Researcher: A phenylalanine sits among lysines on a helix of our target, an ArnR1-like winged helix-turn-helix protein from Candidatus Methanodesulfokores washburnensis.

Target: MPERGGRYLEMLFRVLKIISDNNGKSTLVVLSYIKDYYGDEHICRAILRFFERKGLIKKERDSRKIKIYITDRARWILNNNHNGSDKPVWVRDVLNLTKGLAGAVTFARHKRKIQRKIAKEKPRIMARLLKKKAG

Starting 76-residue binder: SFDLDKLKKEIKKLSLDEADEKVTEFGEEALEEAEKAKKKGDPEGNLKYLEIAQAANEIGKEKADEEDEEEEEEED

A model of the two together, with the target as the first chain:
């Protein structure tokens, strides 16, 4: 069991459960369930990309669909949640995954923040700079 | 302080998790400087730092996006 509550620890296990319950379903189906909790599609795709990068899911192309499968590593993490607090390796792995997940989500949010700020401010800045140069 | 070439070299050596953190820290510092320039009425400085923050994001995205494009499923 995770030793502390935290939004990223909760996110890790909630998304693991969604993937486990929907093993073999398409990326779009899995994303729709993740979006019910976390809203933003870009954030949810960052979560799935993190999971793939850490070996928690595998993606397989079947015609025009990409199907998501839970891995043995992810099953081990999920299955030991209630007894895992007694296993130092499990605790360390969960903490490292939680930190990594927090970083990936924070980076995705940071990218959106910058994109929005530039979209809002750049036209105003460019207009001022063009006036200054013409005058 | 905002050396994008140095950032790019540094993250080559890092895991993706470490790179994400470093790029985020770099970008937040640039956003802070952009806000300072805005408050001083310095539009050139404001734009400079916003573009630096955006460039840092692109560097981080390049590292993460090597095999990254998922095709969207057809609706029907």
């Amino acid at each position: 069991m995770p030793e502390r509550g935290g939004r990223y620890l909760e996110m890790l296990f909630r998304v693991l459960k969604i993937i486990s319950d929907n093993n073999g379903k398409s990326t779009l189906v899995v994303l729709s369930y993740i979006k019910d909790y976390y809203g933003d599609e870009h954030i949810c795709r960052a979560i799935l990309r993190f999971f793939e990068r850490k070996g928690l899911i595998k993606k397989e192309r079947d015609s025009r669909k990409i199907k998501i499968y839970i891995t043995d590593r992810a099953r081990w993490i999920l299955n030991n949640n209630h007894n895992g607090s007694d296993k130092p390796v499990w605790v360390r792995d969960v903490l490292n995954l939680t930190k990594g997940l927090a970083g990936a989500v924070t980076f995705a949010r940071h990218k959106r923040k910058i994109q929005r700020k530039i979209a809002k401010e750049k036209p105003r800045i460019m207009a001022r700079l063009l006036k200054k140069k013409a005058g | 302080s905002f050396d994008l070439d140095k950032l790019k070299k540094e993250i080559k050596k890092l895991s993706l998790d470490e790179a994400d953190e470093k790029v985020t820290e770099f970008g937040e510092e640039a956003l802070e400087e952009a806000e300072k320039a805005k408050k001083k009425g310095d539009p050139e400085g404001n734009l400079k730092y916003l573009e630096i923050a955006q460039a840092a994001n692109e560097i981080g995205k390049e590292k993460a996006d090597e095999e990254d494009e998922e095709e969207e499923e057809e609706e029907d």

Modeller: That is the target's Phe107. Every complex here is modelled, and every binding outcome is a prediction. Mutations are in the binder, each mutant built on and compared with the running best.

Researcher: Glu28 hydrogen-bonds to target His110 and pairs with Lys113; Glu73 touches target Lys65. What do glutamate 28 to alanine and glutamate 73 to phenylalanine do?

Modeller: They impair predicted binding. No reliable pose emerges; losing two acids against a basic surface may contribute.

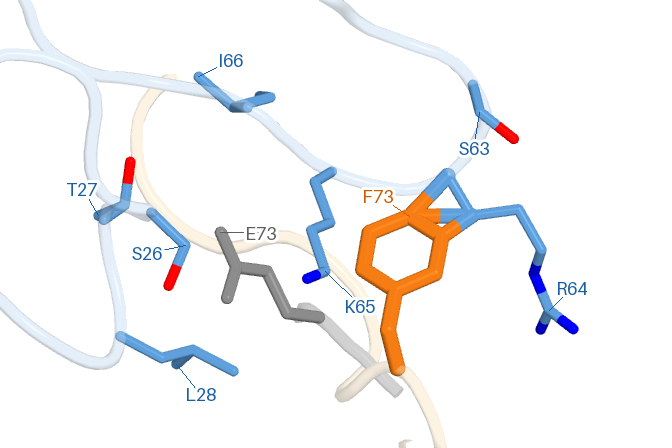
Glutamate 73 to phenylalanine near target Lys65, with old side chain gray, new orange and target blue. Each close-up shows one of several predicted models, with close polar atoms joined by dashes; only those that persist from model to model count as bonds in the text.

Researcher: Glu51 pairs with target Lys122. Which way do glutamate 51 to aspartate and glutamate 28 to lysine shift affinity?

Modeller: Neither way appreciably, by prediction. Asp51 keeps its salt bridge and Lys28 still touches target His110, suggesting the Lys113 pairing is dispensable.

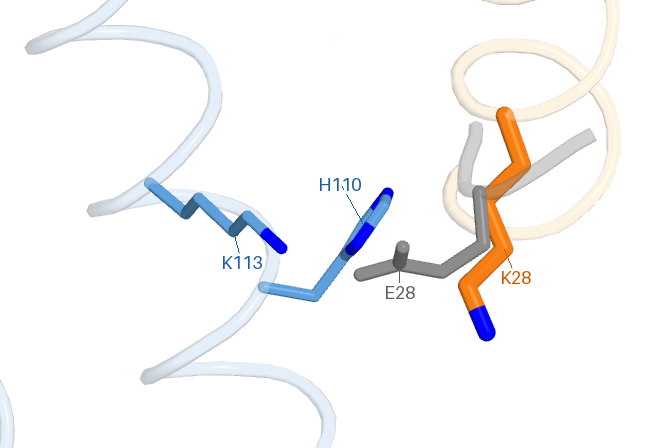
Glutamate 28 to lysine beside target His110 and Lys113.

Researcher: Glu35 pairs with target Lys117; Asp65 has no steady partner. Should glutamate 35 to tryptophan and aspartate 65 to serine worry me?

Modeller: Yes, binding is predicted to worsen. The pose is uncertain, and again two acids are gone.

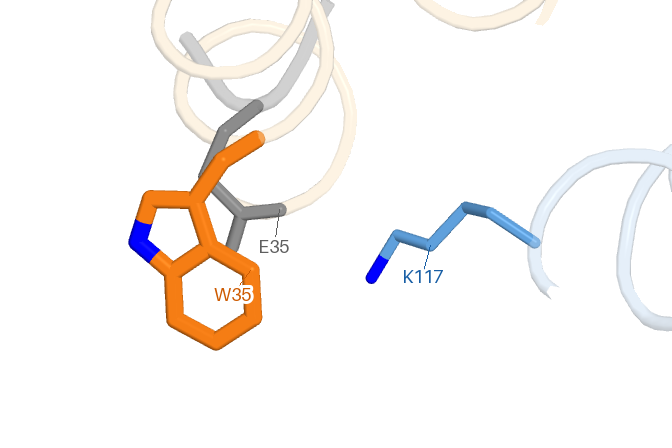
Glutamate 35 to tryptophan near target Lys117.

Researcher: Asp20 touches target Phe107; Leu47 touches target Lys122 and Ile125. What about aspartate 20 to methionine with leucine 47 to aspartate?

Modeller: Little predicted effect. The pose shifts: Met20 additionally reaches target Gly103 and Ala104, while Asp47 retains only Ile125. Gains and losses may cancel.

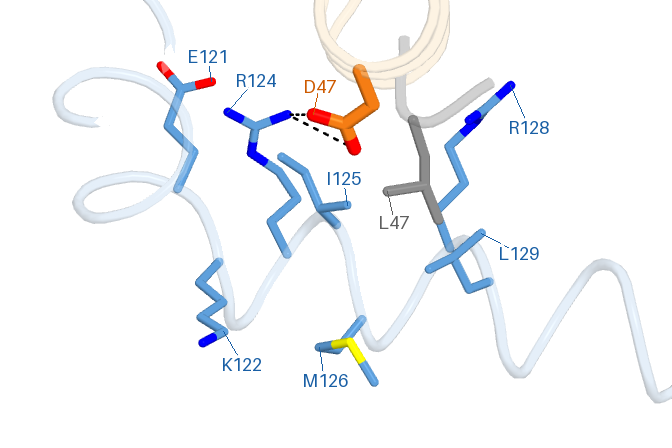
Leucine 47 to aspartate near target Lys122 and Ile125.

Researcher: Pro43 rests on target Leu129, Ala53 on target Ile114. Where do proline 43 to tryptophan and alanine 53 to leucine send affinity?

Modeller: Sharply downward, the prediction says, with no dependable pose. Either larger side chain might crowd the helices apart.

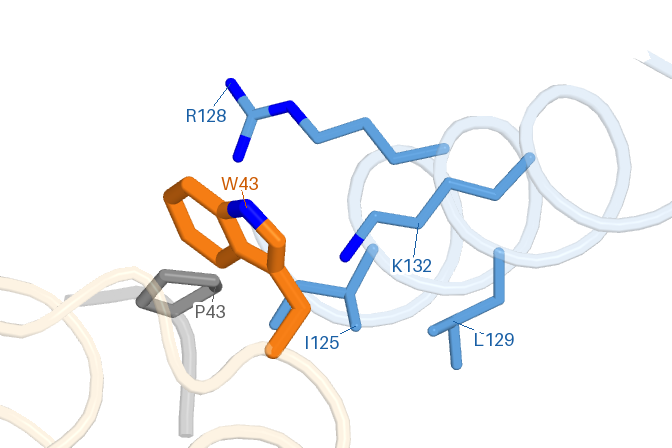
Proline 43 to tryptophan near target Leu129.

Researcher: Thr24 touches target His110, and Gln54 target Ile118. Are aspartate 20 to arginine, threonine 24 to isoleucine, glutamate 28 to aspartate and glutamine 54 to tyrosine risky?

Modeller: No, they should enhance binding, and this becomes the running best. Arg20 spans target Gly103, Ala104 and Phe107, though near like-charged Arg53. Ile24 adds target Phe107, Asp28 keeps its polar bonds, and Tyr54 meets target Ile118. Better nonpolar coverage may explain the joint gain.

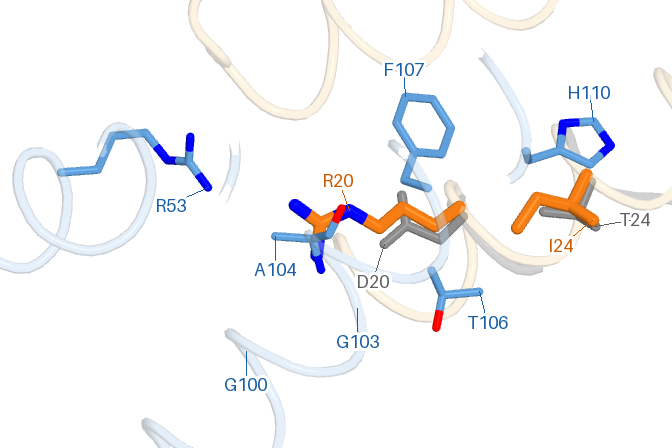
Aspartate 20 to arginine and threonine 24 to isoleucine near target Phe107 and His110, with the old binder superposed.

Researcher: Asp17 now pairs with target Lys99; Asn46 touches target Ile125, and Leu50 target Lys117 and Ile118. What of aspartate 17 to tryptophan, aspartate 28 to glutamate, asparagine 46 to tyrosine and leucine 50 to tyrosine?

Modeller: Predicted binding suffers greatly. No trustworthy pose remains; three new aromatics may be too bulky.

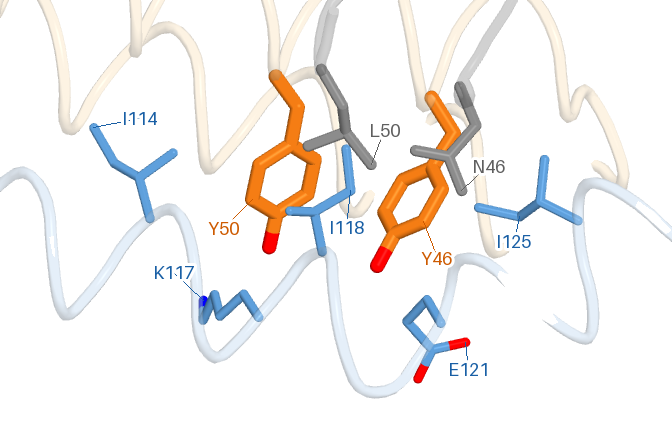
Leucine 50 to tyrosine and asparagine 46 to tyrosine near target Ile118 and Ile125.

Researcher: Val23, like Arg20, touches target Phe107. Which direction for arginine 20 to lysine with valine 23 to tyrosine?

Modeller: Affinity is expected to drop steeply. The placement is unreliable, so crowding near that ring is only a guess.

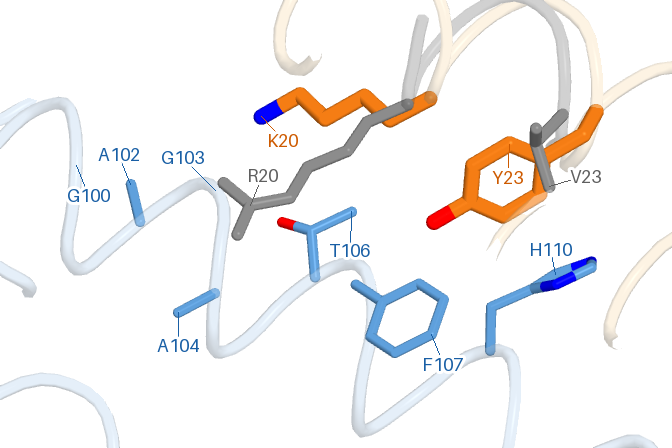
Arginine 20 to lysine and valine 23 to tyrosine near target Gly103 and Phe107.

Researcher: Glu66 pairs with target Arg53; Gly60 and Asp76 graze target Phe107 and Arg64, respectively. Could aspartate 28 to proline, glycine 60 to alanine, glutamate 66 to aspartate and aspartate 76 to glutamate hurt?

Modeller: Yes, modelled binding worsens. Ala60 meets target Phe107 and Glu76 makes a backbone hydrogen bond to target Arg64, but positions 28 and 66 lose their salt bridges. Proline may also distort its helix.

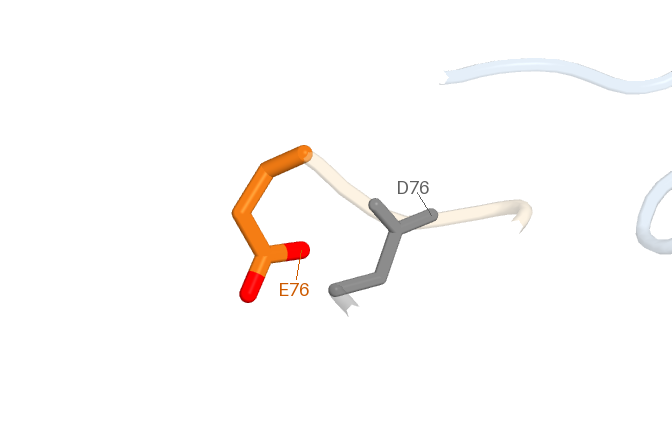
Aspartate 76 to glutamate, with the old binder superposed and no target residue close enough to draw.

Researcher: Asp68 skims target Arg49. What does aspartate 68 to alanine do alongside valine 23 to tyrosine?

Modeller: It impairs predicted binding. Tyr23 touches target Phe107 and Ala68 target Arg53, but Arg20 loses target Ala104. Both Tyr23 mutants lose ground, implicating its bulk without isolating it.

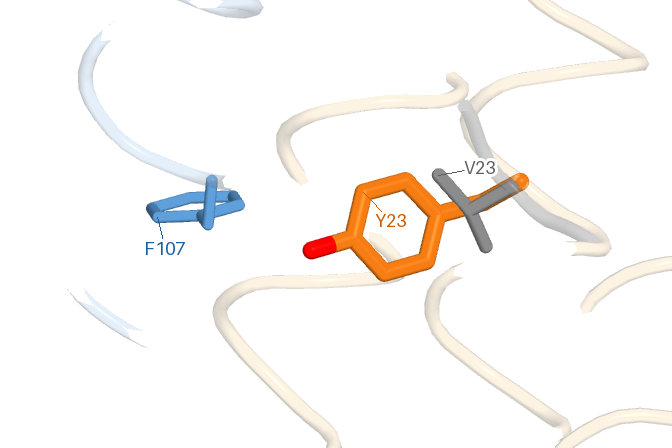
Valine 23 to tyrosine beside target Phe107.

Researcher: Asn46 touches target Ile125, and Asn57 target Lys111. Predict the shift for asparagine 46 to histidine with asparagine 57 to threonine.

Modeller: Upward; predicted affinity rises, and both carry forward. They retain those contacts, and His46 adds a hydrogen bond to target Glu121, perhaps helping offset Asp28's lost bond to target His110.

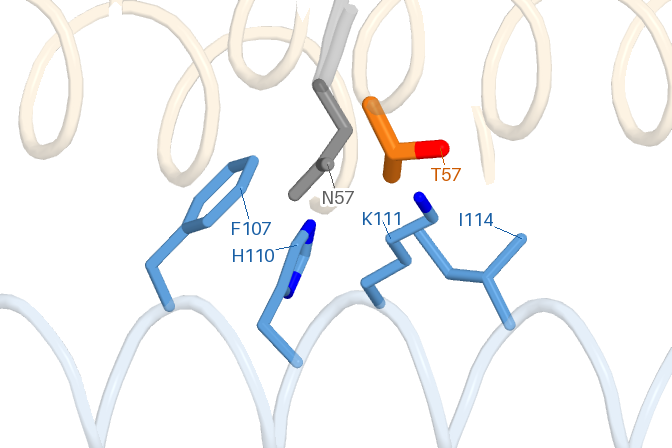
Asparagine 57 to threonine near target Phe107 and Lys111.

Researcher: Lys61 brushes target Phe107 and Lys111; Asp68 now pairs with target Arg53. Should I fear lysine 61 to glutamate with aspartate 68 to tyrosine?

Modeller: No, binding is expected to improve, so both stay. Glu61 forms salt bridges with target Arg49 and Lys111, plausibly replacing repulsion with attraction. Tyr68 lies against target Glu52 and Arg53, and Asp65 takes over the Arg53 pairing.

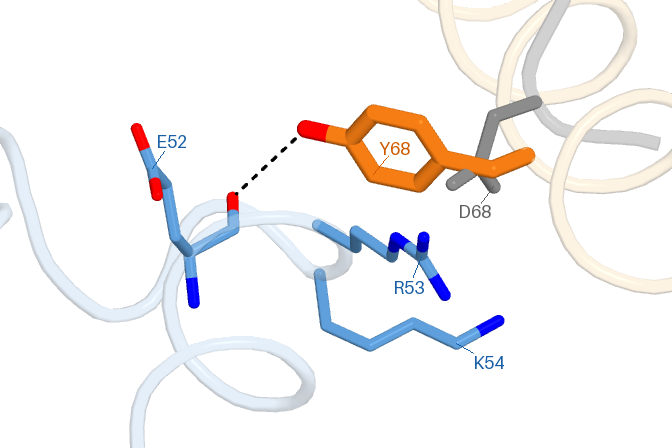
Aspartate 68 to tyrosine near target Glu52 and Arg53, with the old binder superposed.

Researcher: Gly60 hardly reaches target Phe107; Glu67 has no steady partner. What about glycine 60 to phenylalanine with glutamate 67 to valine?

Modeller: They improve predicted binding and join the running best. Phe60 and Thr57 now contact target Phe107, and Arg20 hydrogen-bonds to the target's Gly103 backbone. Val67 finds no partner, so ring packing is the likelier, unproven, cause.

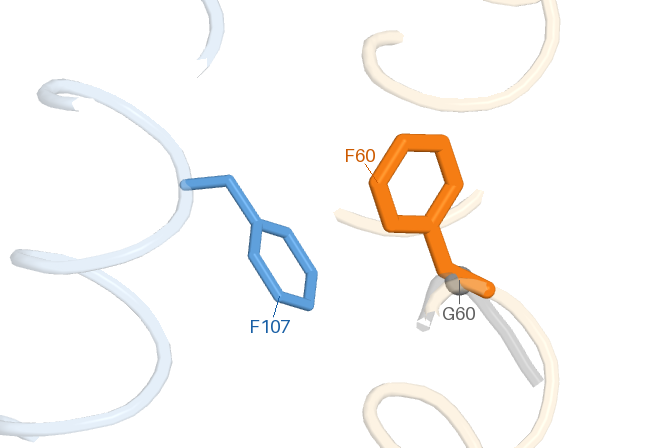
Glycine 60 to phenylalanine beside target Phe107.

Researcher: Ile11 and Lys40 lack steady target contacts. Which way do isoleucine 11 to valine and lysine 40 to alanine move affinity?

Modeller: Neither; computed affinity is about unchanged, probably because both remain outside the interface.

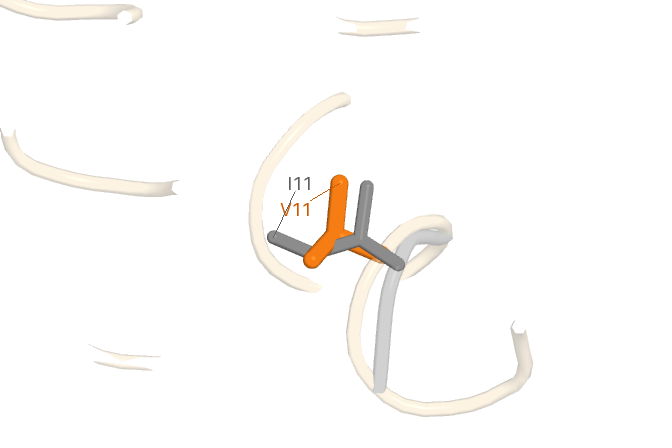
Isoleucine 11 to valine, with no target residue close enough to draw.

Researcher: Glu72 grazes target Arg53; Glu75 lacks a partner. Might glutamate 72 to asparagine and glutamate 75 to asparagine do harm?

Modeller: No, they seem to leave modelled binding alone. Asn72 still grazes and Asn75 stays free, suggesting these tail charges matter little.

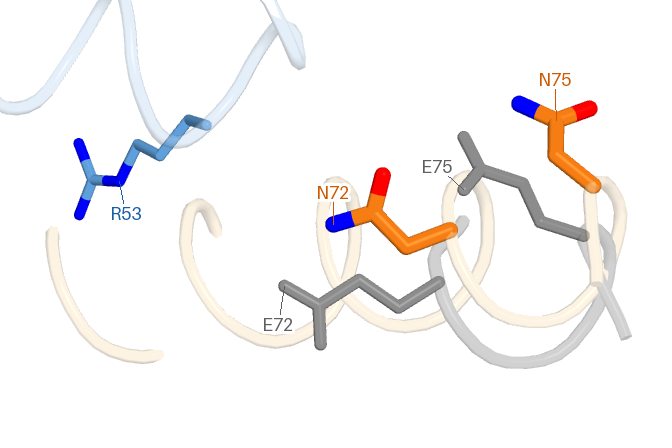
Glutamate 72 to asparagine and glutamate 75 to asparagine, with target Arg53.

Researcher: Leu31 touches target Ile114 and Lys117, Leu50 target Ile118, Glu51 target Lys122, and Thr57 target Phe107 and Lys111. What of leucine 31 to lysine, leucine 50 to histidine, glutamate 51 to tryptophan and threonine 57 to tyrosine?

Modeller: They severely impair predicted binding, leaving no credible pose. Polar replacements for leucines, a lost acid and added bulk could each contribute.

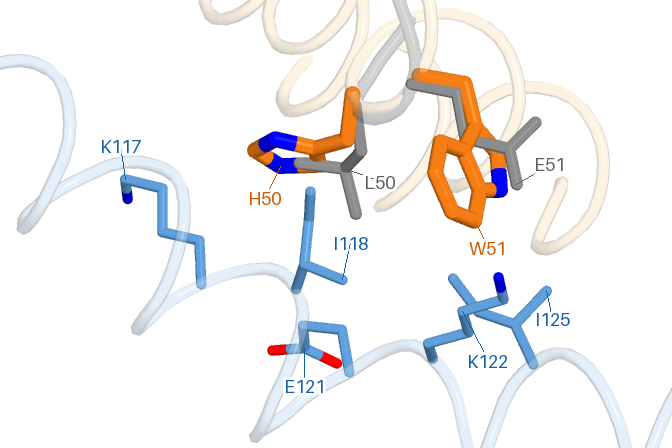
Glutamate 51 to tryptophan and leucine 50 to histidine near target Ile118 and Lys122, superposed on the earlier pose.

Researcher: Ala64 has no steady partner. Where does alanine 64 to arginine, with glutamate 72 to asparagine, take affinity?

Modeller: Predicted affinity stays about level. Asn72 is free, and Arg64 approaches like-charged target Arg49, which loses its pairing with Asp65. That loss appears tolerable.

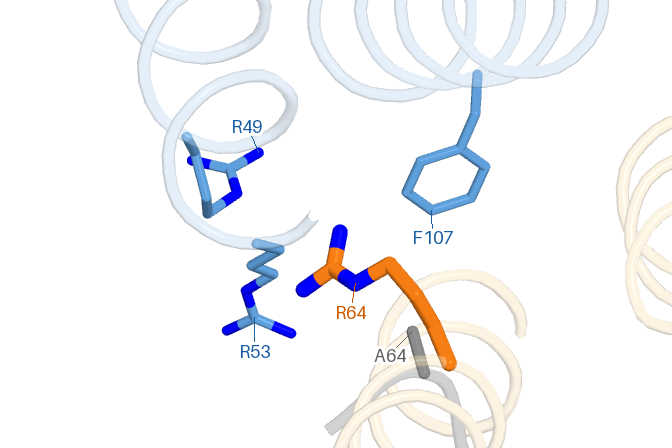
Alanine 64 to arginine near target Arg49 and Arg53.

Researcher: Arg20 and Glu61 both touch target Phe107, Glu44 target Leu129, and Leu50 target Ile118. Should arginine 20 to tyrosine, glutamate 44 to lysine, leucine 50 to methionine and glutamate 61 to alanine concern me?

Modeller: Yes, binding is predicted to worsen greatly. Met50 adds target Lys117 and Glu121, but Tyr20 loses the Gly103 hydrogen bond, Lys44 only skims Leu129, and Ala61 loses all contact, including the Lys111 salt bridge. Those losses probably dominate.

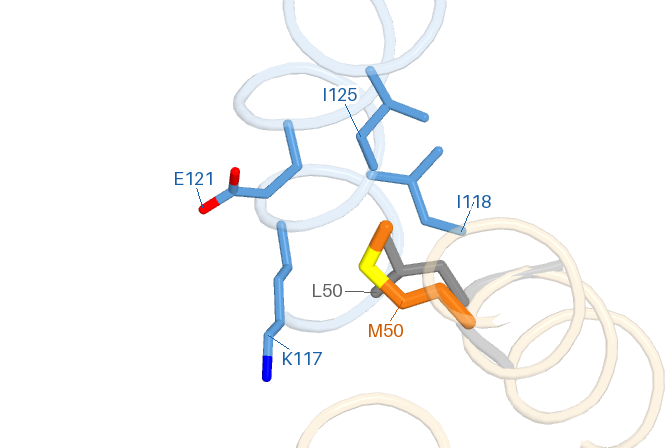
Leucine 50 to methionine near target Lys117, Ile118 and Glu121.

Researcher: Which design is best overall?

Modeller: The one that added Phe60 and Val67, predicted to bind far better than the start: SFDLDKLKKEIKKLSLDEAREKVIEFGDEALEEAEKAKKKGDPEGHLKYLEIAYAATEIFEEKADEVYEEEEEEED

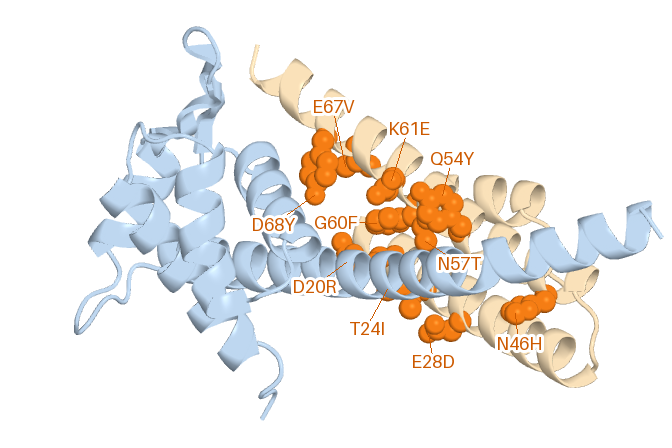
The final complex, target pale blue and binder pale orange, with changed side chains as orange spheres.

Researcher: What does this target want?

Modeller: The predictions favor surrounding its Phe107 with the binder's Arg20, Ile24, Thr57 and aromatic Phe60. Its Ile114, Ile118 and Ile125 suit nonpolar partners: Leu31, Leu47, Leu50, small Ala53 and Tyr54. Binder acids at 17, 28, 51, 61 and 65 meet target lysines and arginines, while His46 lies by target Glu121 and Tyr68 by target Arg53. They disfavor mutants with added bulk at binder positions 23, 43, 53 or 57, proline at 28, or Leu50 replaced, although those mutations always came with others.